Q: What surface does the binder cover? The target is a hemerythrin domain-containing protein from an unclassified Minwuia, and the design is a 94-residue minibinder.

Target: MTAQMTAEADSESSFRAEHDLIRAVCDRLEAIADALPVVPRRESFSELITLLQFGIPAHCRHEEAALKEALGRSKEGQAWLRQAAGLIIEEHHDNETIMLELAEALEEYGTRQDPARADALGYLIRHFFSQMRRHMAWEDQVIAELRLIRR

Starting binder: MSEEDKRRARRTYDRMSPEERRRYLNGSRALRGQLRVLAEEFPGFRNFLDAVDDVIDYYEELAREDGLPVDEDEVEAIAEREFRANYRELLGLD

A model of the two together, with the target as the first chain:
């Protein structure tokens, strides 16, 4: 009991912390967009690009696996949770498409810093962080509901 | 890593000058260092860490083929600056 409850608390606390990291990414991106076309000297975007291309997608796969596992354990009358999980997976696909485009745009801007590309980059940045913030806010609620069912 | 992931990583790497490649690899290593700390407290960061680790291993393979040096002191400086600036509250360091 104690070890299981600790593992459950660690898992919930971990998803919250993971989302807080992604929120910090969104905050950093918003600051970049607000400052465009200017960026700090020696800005490489390498940490952001690596997270967008590889880190956040891996987080998304982990969430999808956790949702599938939770739904498998709770096989009774949970059509809304199955629908919500399906929507979350669809949103992950959409967000990842945007993230890959954004990562490429950040790489190009970090390399050349062409002011003519600043407006397009800013638009893509704002589209991404707005969509990701909305997604995480809703996803946090779905995950909390699934943990209540598990109890 | 999938073959698609390798192609994407290679495209990113190939577009860069040797100096940009070094800075990019060092920045990714800094991110890995921070994810290792986060994963000690929050197990789900293992998923971020494993993905980033795989990509860094691939970048290191490409850099070795190019003979590109890696500045470990620069990595530590970047990691300390970014870690404390961006994730301090999350980790309870303040």
């Amino acid at each position: 009991m104690t070890a299981q409850m600790t593992a459950e608390a660690d898992s919930e606390s971990s998803f919250r912390a993971e989302h807080d990291l992604i929120r910090a990414v969104c905050d950093r991106l918003e600051a970049i967009a607000d400052a465009l076309p200017v960026v700090p000297r020696r800005e490489s975007f390498s940490e952001l690009i690596t997270l967008l291309q590889f880190g956040i997608p891996a987080h998304c796969r982990h969430e999808e696996a956790a949702l599938k596992e939770a739904l498998g354990r709770s096989k009774e009358g949970q059509a809304w949770l199955r629908q919500a999980a399906g929507l979350i997976i669809e949103e992950h696909h959409d967000n990842e498409t945007i993230m890959l485009e954004l990562a490429e745009a950040l790489e190009e801007y970090g390399t050349r810093q062409d002011p003519a590309r600043a407006d397009a980059l800013g638009y893509l940045i704002r589209h991404f962080f707005s969509q990701m913030r909305r997604h995480m806010a809703w996803e946090d609620q779905v995950i909390a509901e699934l943990r209540l069912i598990r109890r | 890593m999938s073959e698609e992931d390798k192609r994407r990583a290679r495209r990113t790497y190939d577009r860069m000058s040797p100096e940009e490649r070094r800075r990019y690899l060092n920045g990714s290593r800094a991110l890995r260092g921070q994810l290792r700390v986060l994963a000690e407290e929050f197990p789900g960061f293992r998923n971020f860490l494993d993905a980033v680790d795989d990509v860094i291993d691939y970048y290191e393979e490409l850099a070795r083929e190019d003979g590109l040096p890696v500045d470990e002191d620069e990595v530590e400086a970047i990691a300390e600056r970014e870690f404390r600036a961006n994730y301090r509250e999350l980790l309870g360091l303040d």

A: It covers a mostly helical face. The target's A17, L21, L51 and F54 offer nonpolar surface, S46 and T50 add small polar groups, and E104 and E107 form an acidic edge. All structures and binding outcomes here come from computation, not measurement.

Q: Each round builds on the best design so far. What does V52A do in the binder's third helix?

A: Predicted binding stays about the same, so valine remains. It rests against the target's T50, and the shorter alanine loses that contact, which seems dispensable.

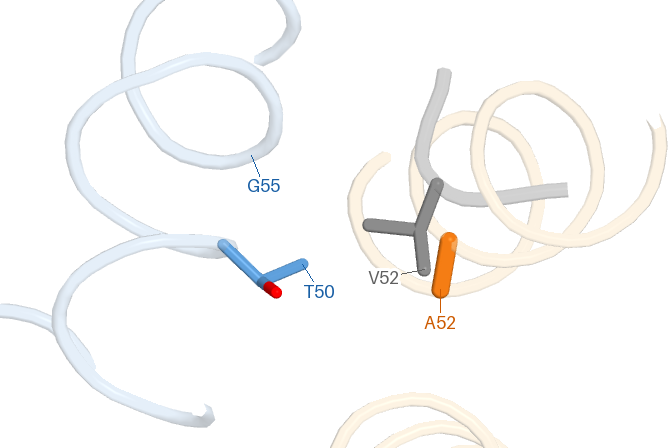
V52A beside the target's T50 and G55, with the old side chain gray, the new one orange and target residues blue. Throughout, dashed lines are the polar contacts of just the one model drawn; a bond that most other predictions lack is treated as absent in the text.

Q: And S28A, in the second helix?

A: It is predicted to bind better and is carried forward. Serine hydrogen-bonds to the target's T50, whereas alanine only grazes S46 and T50. Alanine favors helices and has no hydroxyl to strip of water, which may outweigh the lost bond.

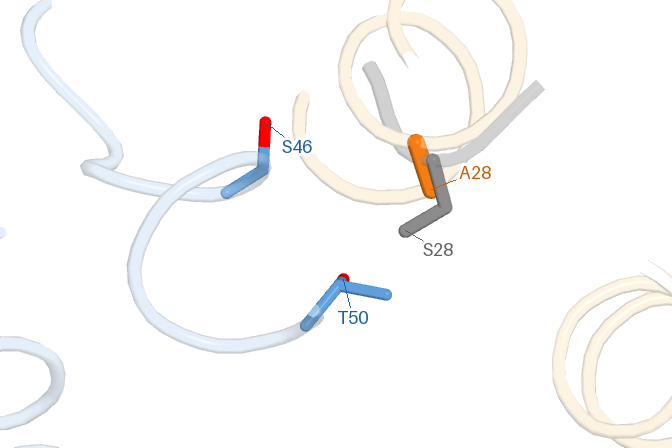
S28A with the target's S46 and T50.

Q: What about Y87M, in the fourth helix?

A: The model makes this less likely to bind, so tyrosine stays. Its ring lies against the target's A24, V25, R28 and E47, and it hydrogen-bonds to E47. Methionine holds none of these contacts, probably because a flexible chain cannot replace a broad ring with a polar tip.

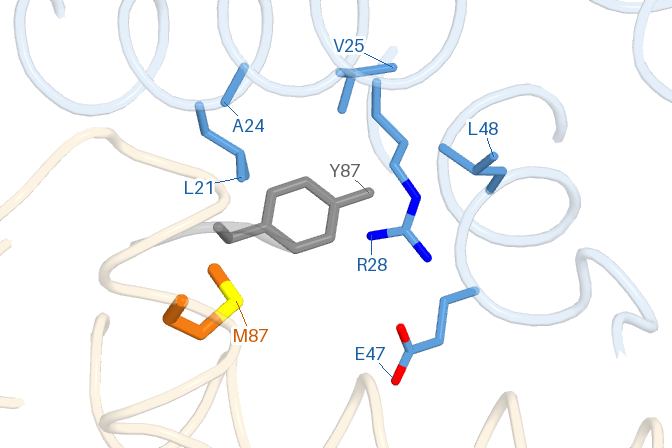
Y87M near the target's A24, V25, R28 and E47.

Q: How does F48L fare in the third helix?

A: There is little predicted change, and it is not kept. Phenylalanine reaches the target's E18, L21, I22, L51, G55, I56 and H59. Leucine retains only E18, L21 and G55, suggesting that a smaller hydrophobic group is enough here.

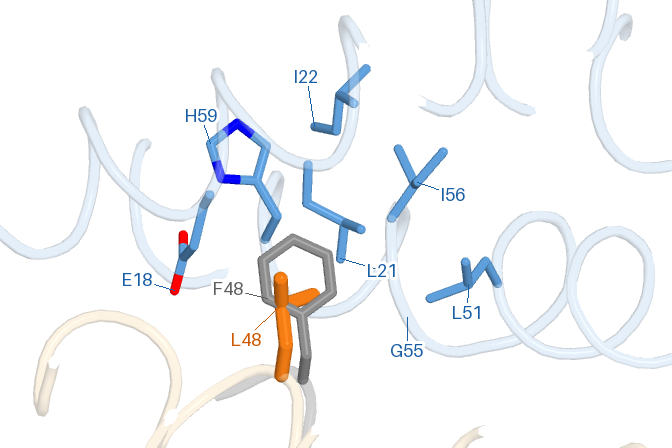
F48L among target residues including E18, L21, G55 and H59.

Q: What happens with Y24W, in the second helix?

A: The design is predicted to bind worse, and the mutation is dropped. Both rings lie against the target's S46 and I49, and with tryptophan the binder's backbone also hydrogen-bonds to S46. The larger ring may fit awkwardly, but these contacts do not explain the decline.

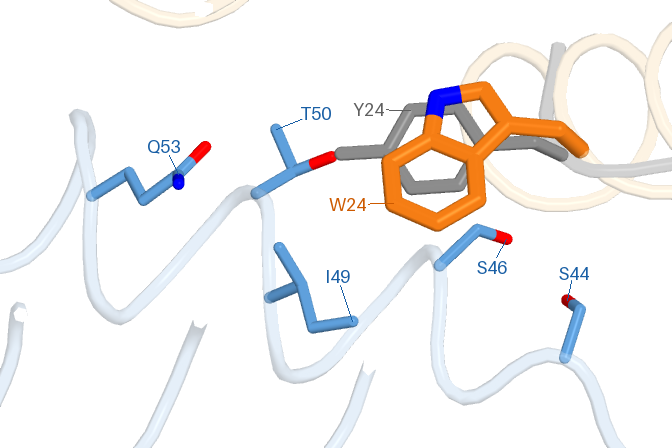
Y24W with the target's S46, I49 and their neighbors.

Q: And R8E/Y59F, in the first and third helices?

A: Together they are predicted to bind far worse, so neither is kept. Arginine lies along the target's Q53 and L100, while the shorter, oppositely charged glutamate just brushes L100. Phenylalanine settles against the target's F54, which tyrosine only skims, and the binder's D5 loses its contact there. Losing arginine's reach is a plausible cause, but the two effects cannot be separated.

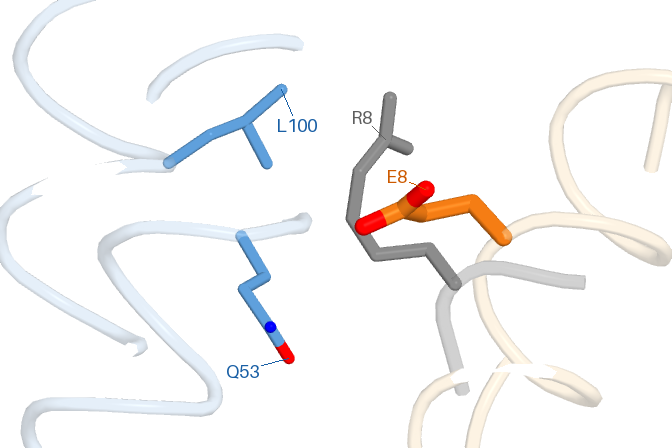
R8E with the target's Q53 and L100.

Q: What does Y24F do?

A: By the model it is more likely to bind, and it joins S28A in the best design so far. The ring stays against the target's S46 and I49, and the binder's R8 and F83 gain contacts with the target's F54 and E47. A backbone hydrogen bond to S46 appears, but tryptophan has that too. Removing the hydroxyl may ease the fit in this setting, though the cause is unclear.

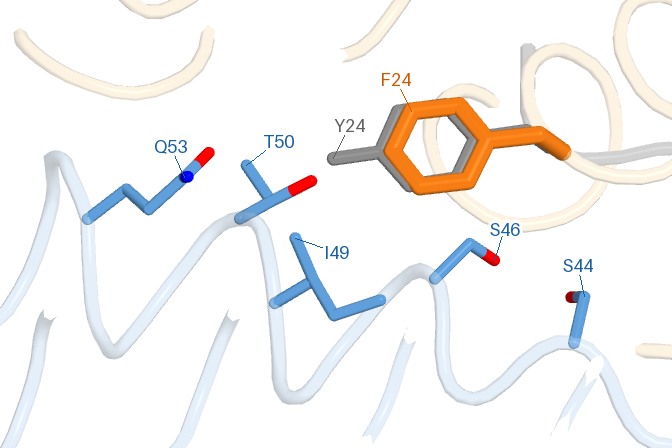
Y24F with the target's S46, I49 and their neighbors.

Q: What about D53S, in the third helix?

A: Predicted binding hardly moves, and aspartate stays. Neither side chain makes lasting contact with the target, which probably explains why removing the charge matters so little.

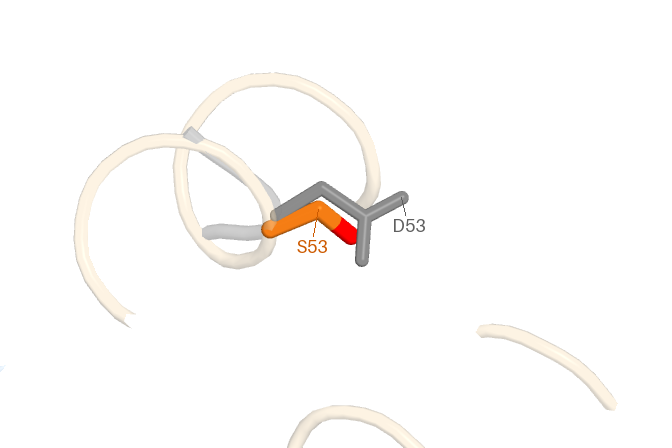
D53S, with no target residue near enough to draw.

Q: And V55Y, in the same helix?

A: That design is much less likely to bind, by the model, and is discarded. Both side chains touch the target's F54, but with tyrosine the binder's R8 loses the target's Q53 and F54. The bulky ring may crowd a spot that suits compact valine, disturbing the neighboring helix.

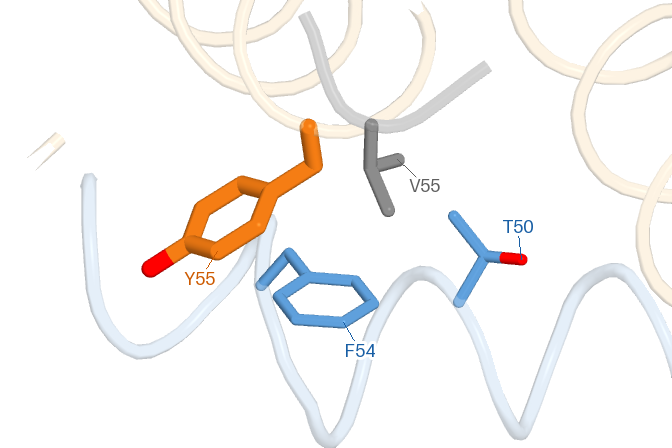
V55Y with the target's T50 and F54.

Q: How does R23W fare in the second helix?

A: The prediction is about level, so arginine stays. It hydrogen-bonds to the backbone of the target's R42, but also puts like charges close together. Tryptophan removes that repulsion and spreads over R42, S46, G110 and T111. Meanwhile the binder's Y87 loses its contact with the target's R28 and its hydrogen bond to E47, so gains and losses may cancel.

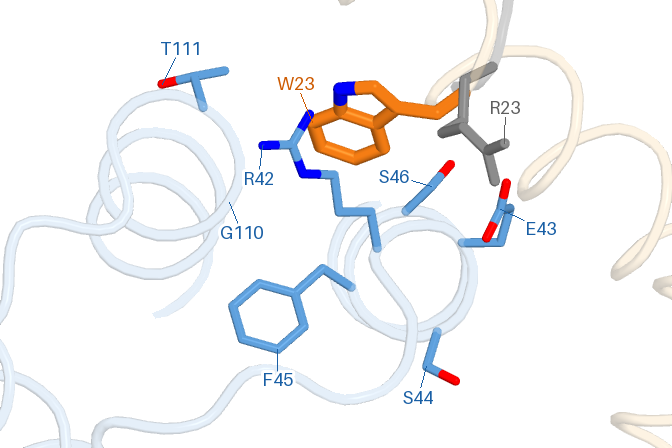
R23W near the target's R42, S46, G110 and T111.

Q: What about R15K, in the first helix?

A: It makes no real difference to predicted binding and is not kept. Arginine and lysine both form salt bridges with the target's E104 and E107, so either positive group seems to suit this acidic edge.

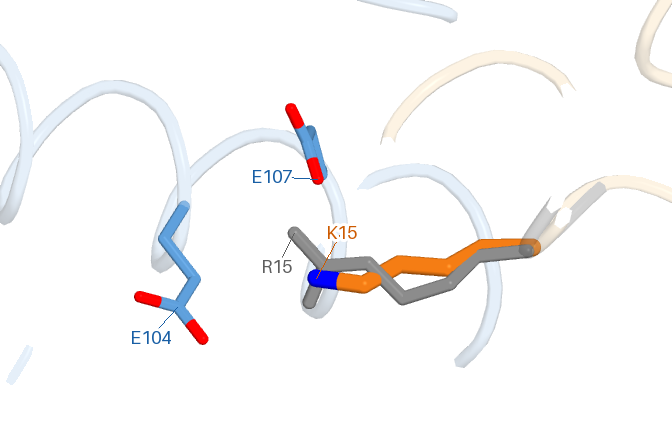
R15K with the target's E104 and E107.

Q: And F24Y/N47D, in the second and third helices?

A: The pair is predicted to bind worse and is set aside. Tyrosine keeps phenylalanine's contacts with the target's S46 and I49. Aspartate, like asparagine, touches the target's H62, but hydrogen-bonds to it instead of to the backbone of A58. Aspartate cannot donate a hydrogen bond as asparagine does, which may matter, but this round isolates neither mutation.

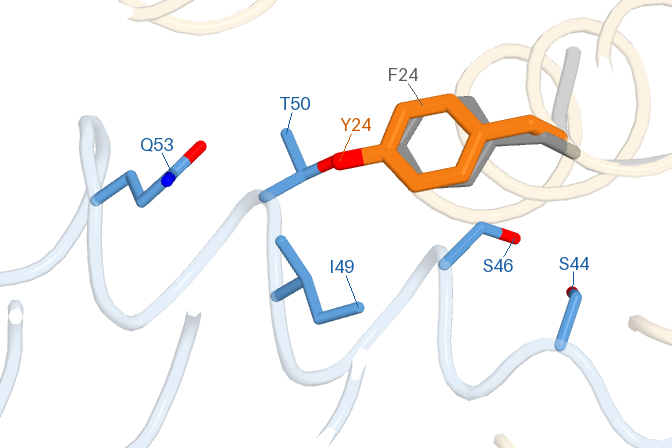
F24Y with the target's S46, I49 and their neighbors.

Q: What comes of F48M/A63M, both in the third helix?

A: This combination is predicted to bind better and becomes the best design so far. M48 keeps the target's E18, L21, I22, G55 and H59 while giving up L51 and I56. Nearby, the binder's L38 gains the target's L21, and the binder's F42 gains S14 and A17. Flexible methionine may let these neighbors settle closer. Position 63 stays clear of the target with either residue, but could act through the fold, so neither mutation alone gets the credit.

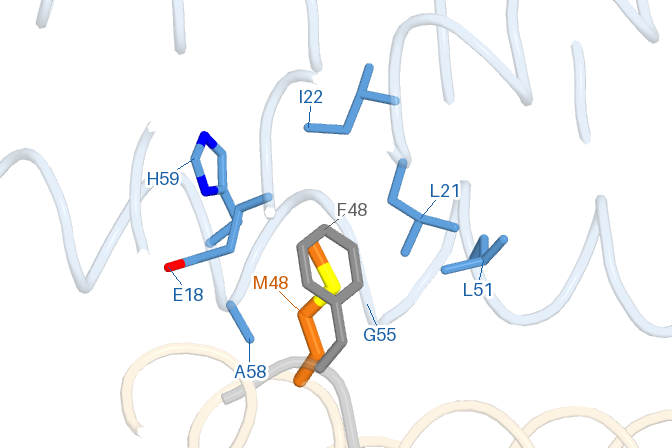
F48M among target residues including E18, L21, I22, G55 and H59.

Q: And F45G, early in the third helix?

A: Binding is predicted to be worse, so phenylalanine stays. Its ring covers the target's A17, E18 and L21, whereas glycine offers only a backbone hydrogen bond to S14. The binder's M48 also loses L21. Removing the ring probably leaves a gap, and glycine may loosen the helix.

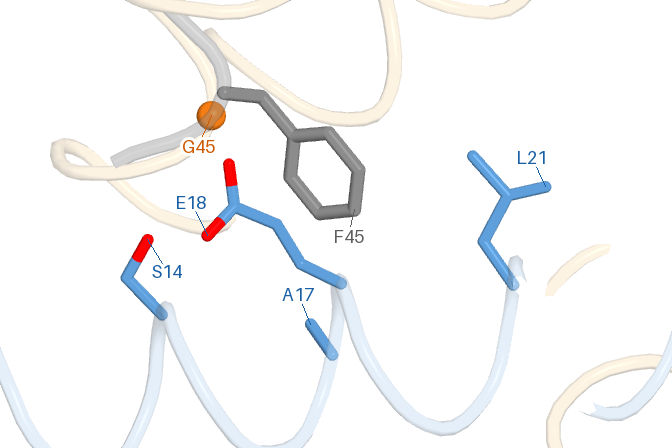
F45G with the target's S14, A17, E18 and L21.

Q: What does F24Y do on its own in this design?

A: It is about as likely to bind, by the model, and phenylalanine stays. Both rings touch the target's S46 and I49, and tyrosine also reaches S44, hydrogen-bonding to its backbone. That bond may pay for the hydroxyl here, so phenylalanine's earlier advantage seems to depend on the surrounding design.

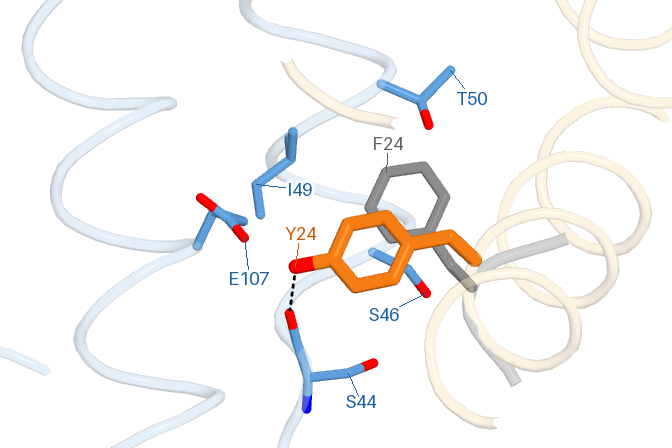
F24Y with the target's S44, S46, I49, T50 and E107.

Q: Which design comes out best overall?

A: The one carrying Y24F/S28A/F48M/A63M. It is predicted to bind far better than the starting binder, with a confidently modelled interface.

Final binder: MSEEDKRRARRTYDRMSPEERRRFLNGARALRGQLRVLAEEFPGFRNMLDAVDDVIDYYEELMREDGLPVDEDEVEAIAEREFRANYRELLGLD

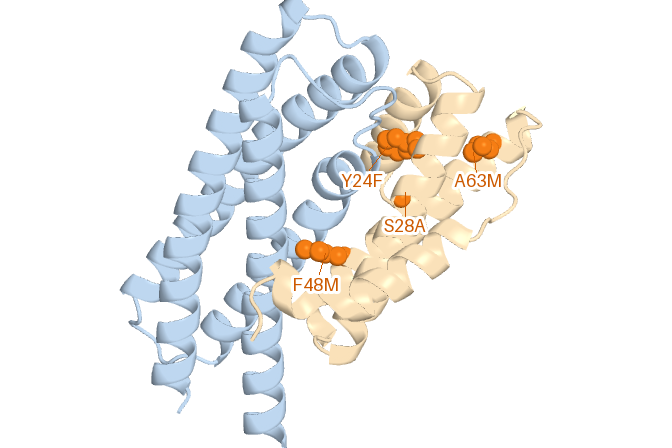
The final complex, with the target pale blue, the binder pale orange and the changed side chains as orange spheres.

Q: What does this target want from a binder?

A: The predictions favor hydrophobic cover around the target's A17, L21 and I22, supplied by the binder's L38, F42, F45 and M48. Position 45 prefers its ring to glycine. Position 48 accepts phenylalanine, leucine or methionine, with the best result from methionine alongside M63.

Near the target's S46, I49 and T50, they favor alanine at binder position 28 and phenylalanine at 24, where tyrosine can do as well in some settings. Compact valine suits position 55, against the target's F54. Tyrosine is preferred to methionine at 87, although its contacts vary between designs. A positive side chain at 15 complements the target's acidic edge, while positions 23, 52 and 53 tolerate the changes tried.

The predictions argue against extra bulk, as in Y24W and V55Y, and against losing the rings at 45 and 87. They also discourage R8E/Y59F and F24Y/N47D, though only as pairs. More contacts or another hydrogen bond do not by themselves mean better predicted binding.